# Nanobody substitutions at the surface of a thioredoxin family protein

## Target and starting design

The target is a thioredoxin family protein from Pseudomonadota. The binder, a nanobody, sits against a helix near the target's N-terminus and the neighboring loops.

Target sequence: MMSVQAINQQQFTELQTLKQGVQLYRFWAPWCPPCRAMGPIYEQVAEMLGTKALFGEVNVDEEPTLSAAHAIRSIPTLVIYKDGSEVKRFSGLMNAKDLQALTEQYL

Starting nanobody: DVQLVESGGGLVQPGGSLRLSCAASESISIGNLLAWYRQGPGEQRELVAVIITPEHSLYADSVKGRFTISRDNAKNMVYLLMSNLRPEDTAVYYCNRLSKSPWGQGTQVTVSS

Numbering is sequential along each chain rather than by an antibody scheme, and residues belong to the binder unless labeled as the target's. All structures, and every gain, loss or tie reported here, are computational estimates rather than measurements.

Initially, framework Tyr37 and Leu47 and CDR3 Leu98 and Ser99 meet the helix around target Gln11 and Glu14, while CDR2 reaches target Gln20 and Gly50 to Lys52. Each candidate is compared with the baseline, the best design so far.

## Gly31Ser, Leu33Met and Pro54Lys

In CDR1, Gly31 has no steady contact and Leu33 grazes target Ile7 and Leu54. CDR2 Pro54 packs against target Met2. Predicted binding favors the candidate, which becomes the baseline.

Met33 packs against target Gln5 and Ile7, whereas Ser31 and Lys54 make no lasting contact. Methionine's longer reach may help, although the substitutions are not tested separately.

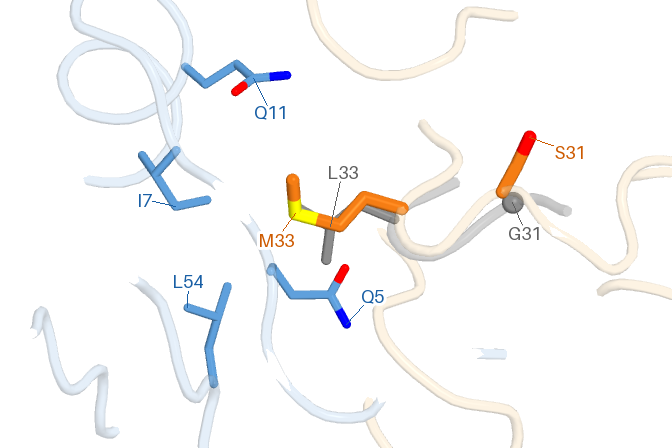
Leu33Met and Gly31Ser with target Gln5, Ile7, Gln11 and Leu54, showing old side chains in gray, new ones in orange and target residues in blue. Throughout, dashed lines are the polar contacts of just the one model drawn; the description keeps to bonds found in a majority of the models.

## Tyr59Leu

CDR2 Tyr59 hydrogen-bonds through its backbone to target Gln20. The candidate's modelled hold is looser than the baseline's.

Leu59 only brushes target Leu18 and Gln20, and new hydrogen bonds from Asp61 and Lys64 to target Gln20 do not compensate. Tyrosine may position its own backbone for the original bond.

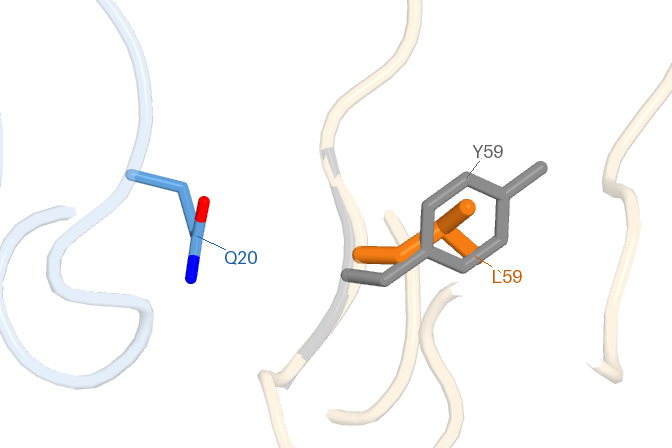
Tyr59Leu with target Gln20.

## Ser29Ala, Leu58Asn and Leu98Tyr

CDR1 Ser29 has no steady contact, and CDR2 Leu58 rests on target Leu18 and Gln20. Leu98 packs against target Gln11 and Leu15, with a backbone hydrogen bond to the former. Predicted affinity falls sharply.

The complex cannot be modelled reliably. Lost hydrophobic packing at 58 or crowding at 98 is plausible, but neither is established.

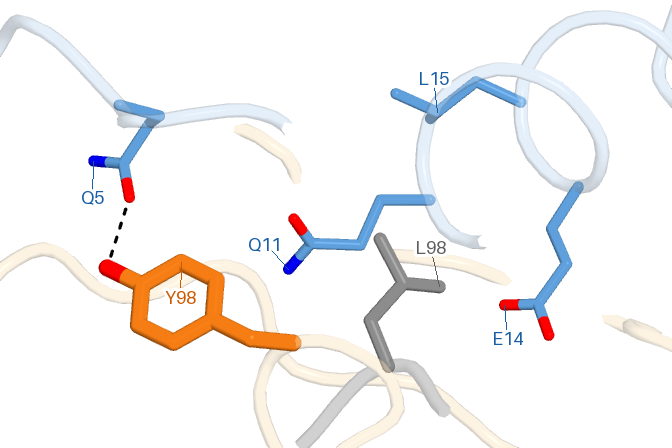
Leu98Tyr with target Gln5, Gln11, Glu14 and Leu15.

## Asn32Tyr

CDR1 Asn32 lightly touches target Gln5. With tyrosine here, the binder is expected to grip about as tightly as the baseline, which is retained.

Tyr32 finds no stable partner, although Lys100 now packs against target Gln11. The ring apparently adds little.

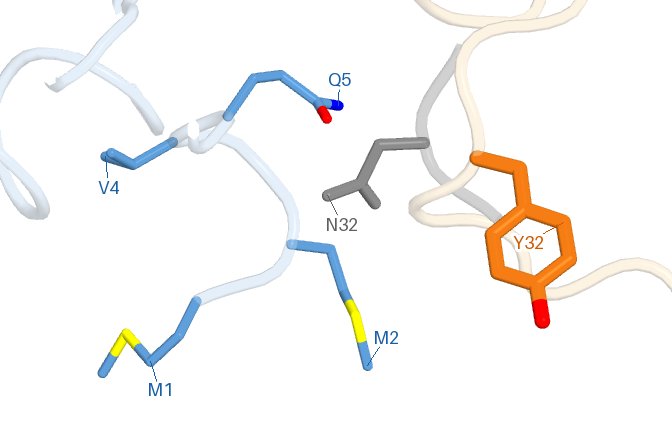
Asn32Tyr with target Met1, Met2, Val4 and Gln5.

## Asn32Arg

Arginine replaces the same asparagine at the edge of target Gln5. For predicted binding, the substitution is neutral and is not carried forward.

Arg32 also just grazes target Gln5. Together with the tyrosine result, this suggests a tolerant position in this baseline.

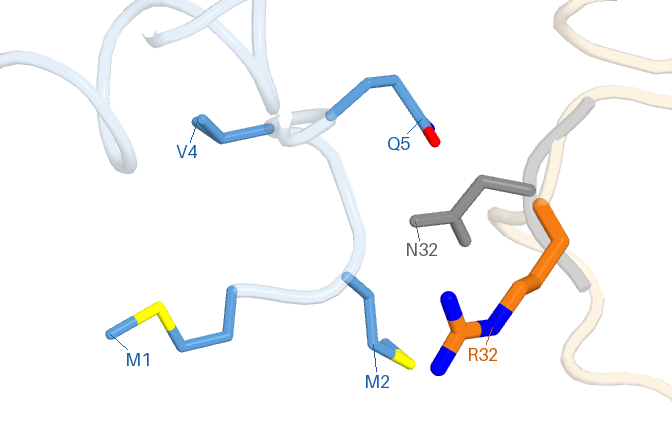
Asn32Arg with target Met1, Met2, Val4 and Gln5.

## Met33Val

Met33 lies against target Gln5 and Ile7. The computed advantage goes to the baseline.

Val33 keeps target Gln5 but loses Ile7, and Glu55 no longer packs against target Thr51. The short, branched side chain probably cannot cover the surface that methionine does.

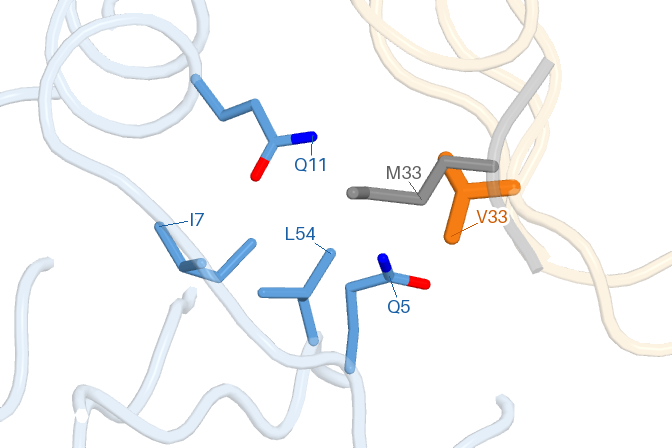
Met33Val with target Gln5, Ile7, Gln11 and Leu54.

## Ser29Asn, Leu98Ala and Ser99Arg

Ser29 has no regular partner, and Leu98 covers target Gln11 and Leu15. Ser99 hydrogen-bonds to target Gln10 and Glu14. The predicted hold is looser than the baseline's.

Ala98 keeps the backbone bond but loses its packing, and Asn29 remains unengaged. Arg99 forms a salt bridge with target Glu14, while Met33 and Ile52 gain packing on target Gln11 and Gln5, respectively. Losing leucine's hydrophobic surface may outweigh these additions.

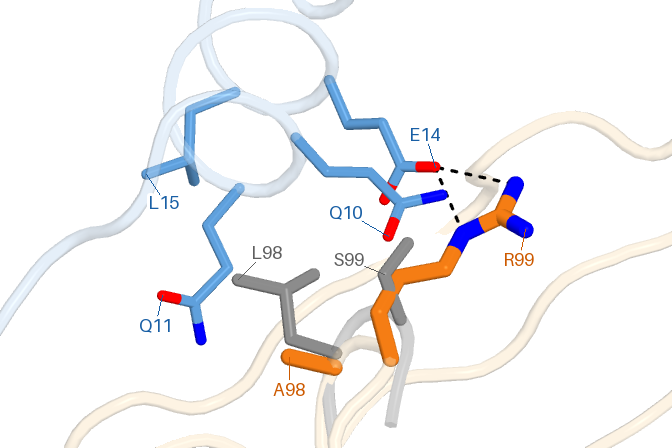
Ser99Arg and Leu98Ala with target Gln10, Gln11, Glu14 and Leu15.

## Glu55Gln

CDR2 Glu55 leans on target Thr51. Predicted affinity stays about the same, and the baseline stands.

The similarly shaped Gln55 preserves that contact, so the negative charge seems unimportant.

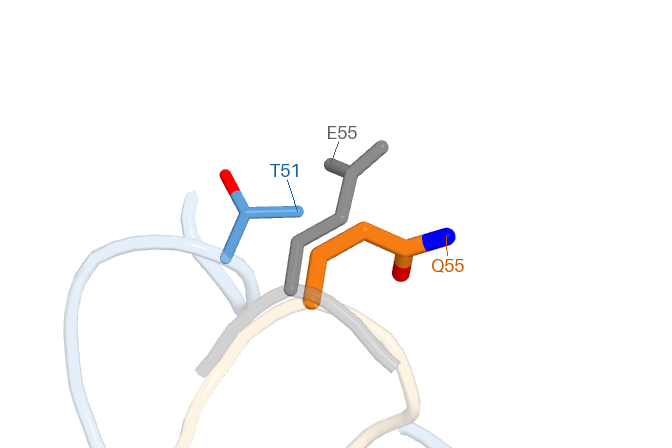
Glu55Gln with target Thr51.

## Lys100Pro

CDR3 Lys100 makes only glancing contact with target Gln11. With proline, the binder is predicted to grip more loosely than the baseline.

Pro100 has no steady contact. Leu98 gains packing on target Glu14, but Ser99 loses its hydrogen bond to that residue. Proline's constrained backbone may shift the neighboring serine.

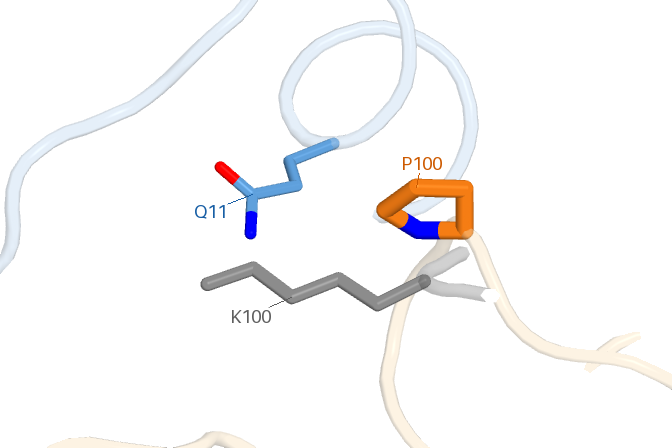
Lys100Pro with target Gln11.

## Ser29Gly, Met33Arg and Tyr59Thr

Ser29 is unengaged, Met33 packs against target Gln5 and Ile7, and the Tyr59 backbone bonds to target Gln20. The combination is strongly detrimental to predicted binding.

No dependable binding arrangement emerges, so contacts cannot explain the result. Positions 33 and 59 are both suspects, since each has proved sensitive alone.

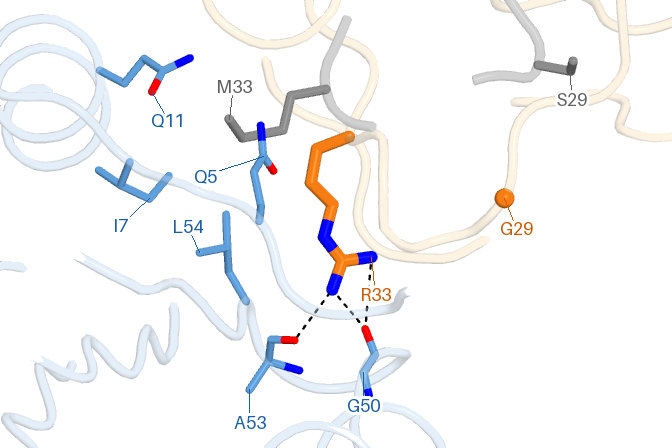
Met33Arg and Ser29Gly with target Gln5, Ile7, Gln11 and Leu54.

## Ser29Gly, Tyr59Asp and Leu98Val

Ser29 lacks a partner, Tyr59 bonds to target Gln20, and Leu98 contacts target Gln11 and Leu15. Computed binding favors the baseline.

Gly29 stays unengaged, and Asp59 loses the backbone bond, although Asp61 gains a hydrogen bond to target Gln20. Val98 packs against target Gln11 and Glu14 but loses its backbone bond and target Leu15. Met33 shifts from target Gln5 and Ile7 to Leu15, suggesting a broader, less favorable rearrangement.

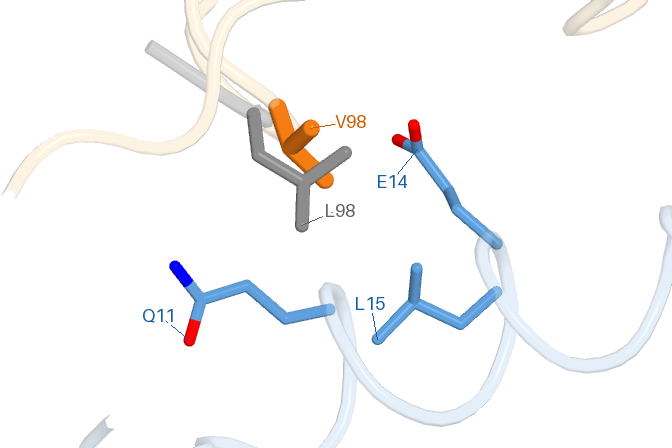
Leu98Val with target Gln11, Glu14 and Leu15.

## Ile52Asn

CDR2 Ile52 packs against target Leu54. The candidate's modelled hold is firmer, and it becomes the baseline.

Asn52 keeps that packing and hydrogen-bonds to the backbone of target Gly50 and Ala53. Its amide probably satisfies exposed backbone groups that isoleucine cannot. Met33 gains a backbone bond to target Gln5 and trades target Ile7 for Leu54, while Leu47 reaches target Leu15. Glu55 and Ser99 lose packing on target Thr51 and Gln10, respectively.

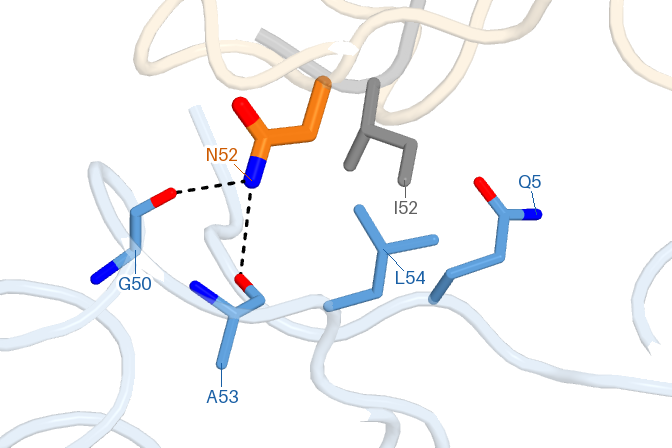
Ile52Asn with target Gln5, Gly50, Ala53 and Leu54.

## Ser29Met, Lys54Arg and Leu58Tyr

Ser29 remains unengaged. In the new baseline, Lys54 forms a salt bridge with target Glu47 and packs against target Gly50 and Thr51. Leu58 contacts target Gln20, Gln23 and Leu54. Predicted affinity goes down.

Arg54 lacks the salt bridge despite its charge, and Met29 only skims target Met1. Tyr58 bonds to the backbone of target Val22 but loses target Gln23. Ile30 and Thr53 gain backbone contacts at target Met2, while His56 and Lys64 lose packing. The missing salt bridge and altered CDR2 fit may both contribute.

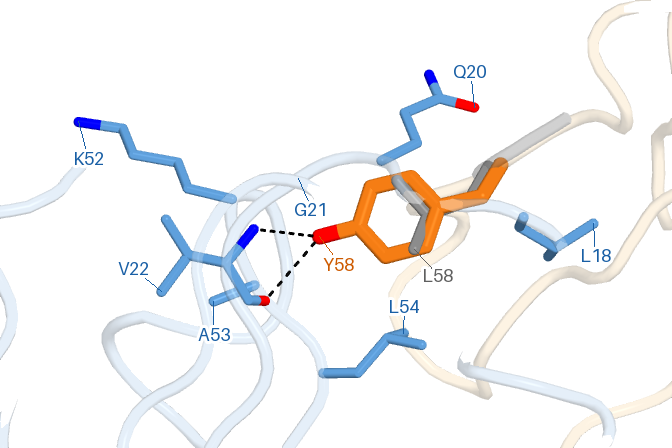
Leu58Tyr with target Leu18, Gln20, Gly21, Val22 and Leu54.

## Thr53Asp, Leu98Gln and Ser99Tyr

CDR2 Thr53 brushes target Met1 to Ser3, Leu98 packs against target Gln11 and Leu15, and Ser99 bonds to target Glu14. The candidate is expected to grip more loosely than the baseline.

Asp53 bonds to target Ser3 but brings a negative charge near target Glu47. Gln98 loses target Leu15, as does Val50, while Tyr99 bonds to target Gln10 and Glu14. The bonds from Met33 to target Gln5 and from Asn52 to target Ala53 disappear. Repulsion and lost hydrophobic packing are both plausible causes.

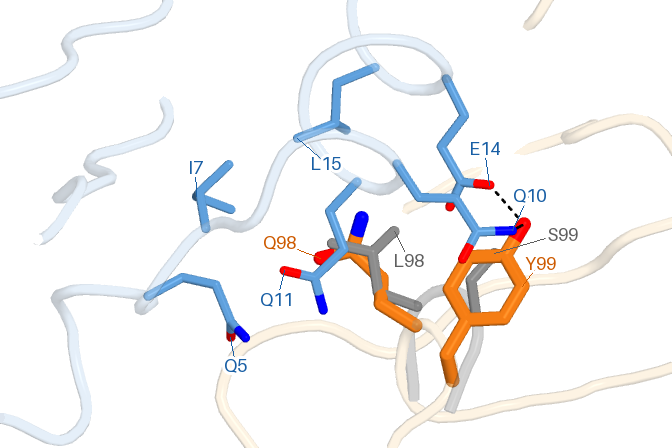
Leu98Gln and Ser99Tyr with target Gln10, Gln11, Glu14 and Leu15.

## Met33His, Lys54Ser and Leu58His

Met33 and Leu58 both pack against target Leu54, and Lys54 pairs with target Glu47. For predicted binding, the substitutions are severely detrimental.

His33 keeps target Gln5 but loses target Leu54, and Ser54 cannot form the salt bridge. His58 gains a bond to the backbone of target Gln20 but loses target Gln23. These losses may add up, although none is isolated.

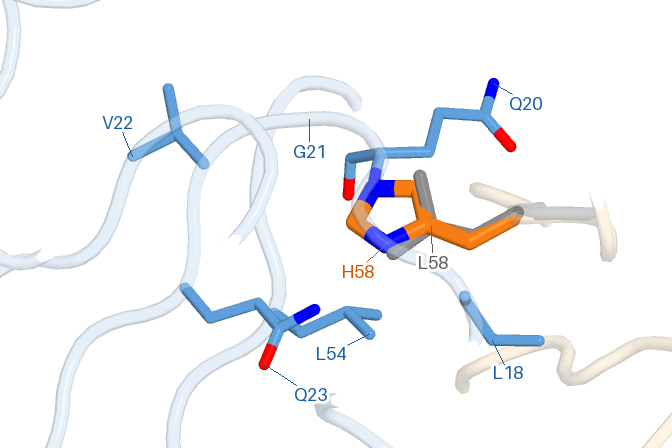
Leu58His with target Gln20, Gly21, Gln23 and Leu54.

## Asn52Gln, Lys54His and Tyr59Glu

Asn52 bonds to the backbone of target Gly50 and Ala53, Lys54 pairs with target Glu47, and Tyr59 bonds to target Gln20. The baseline has a large predicted advantage.

Gln52 preserves asparagine's contacts, but His54 replaces the salt bridge with a hydrogen bond. Glu59 loses the backbone bond, with Asp61 and Lys64 bonding to target Gln20 instead. Met33 and His56 also lose hydrogen bonds. The contacts implicate positions 54 and 59 more than 52, without separating their effects.

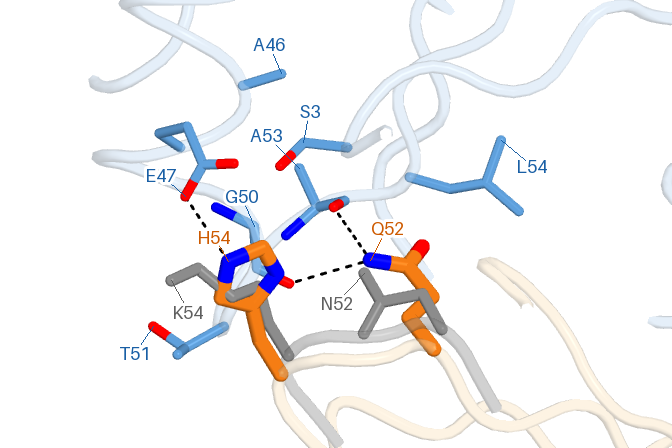
Lys54His and Asn52Gln with target Glu47, Gly50, Thr51, Ala53 and Leu54.

## The final design and what the target favors

The best design carries Gly31Ser, Leu33Met, Ile52Asn and Pro54Lys. It is predicted to bind far better than the starting nanobody, with a confidently modelled interface.

Final nanobody: DVQLVESGGGLVQPGGSLRLSCAASESISISNMLAWYRQGPGEQRELVAVINTKEHSLYADSVKGRFTISRDNAKNMVYLLMSNLRPEDTAVYYCNRLSKSPWGQGTQVTVSS

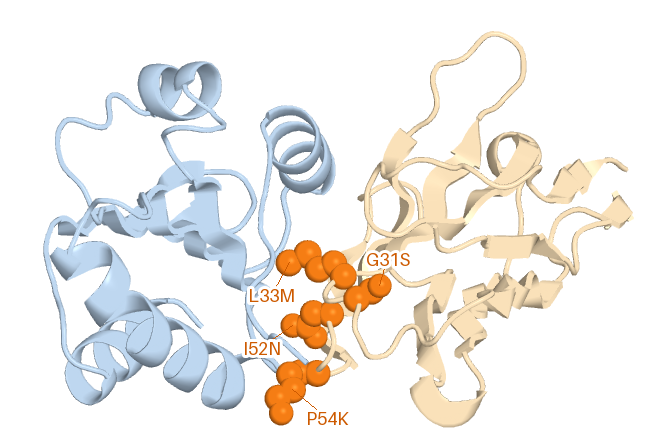
The final complex, with the target in pale blue, the binder in pale orange and side chains that differ from the start as orange spheres.

The predictions favor a small amide at 52 for the backbone of target Gly50 and Ala53, a long hydrophobic side chain at 33 against target Gln5 and Leu54, and tyrosine at 59 for the backbone bond to target Gln20. Single substitutions support all three choices.

Combined substitutions suggest keeping Lys54 opposite target Glu47, Leu58 against target Gln20, Gln23 and Leu54, and Leu98 on target Gln11 and Leu15. Tyr37 and Ser99 supply hydroxyl groups for target Glu14. Leu47 and Val50 cover target Leu15, and His56 lines the loop from target Thr51 onward, though none of these three, nor Tyr37, is varied. Positions 32 and 55 tolerate the substitutions tried, but only before Ile52Asn, and Asn32 bonds to the backbone of target Ser3 and Val4 in the final model.

The predictions disfavor shortening Met33 to valine, replacing Tyr59 and placing proline at 100. More tentatively, they argue against negative charge near target Glu47 and against trading hydrophobic packing on target Leu15 for extra polar contacts.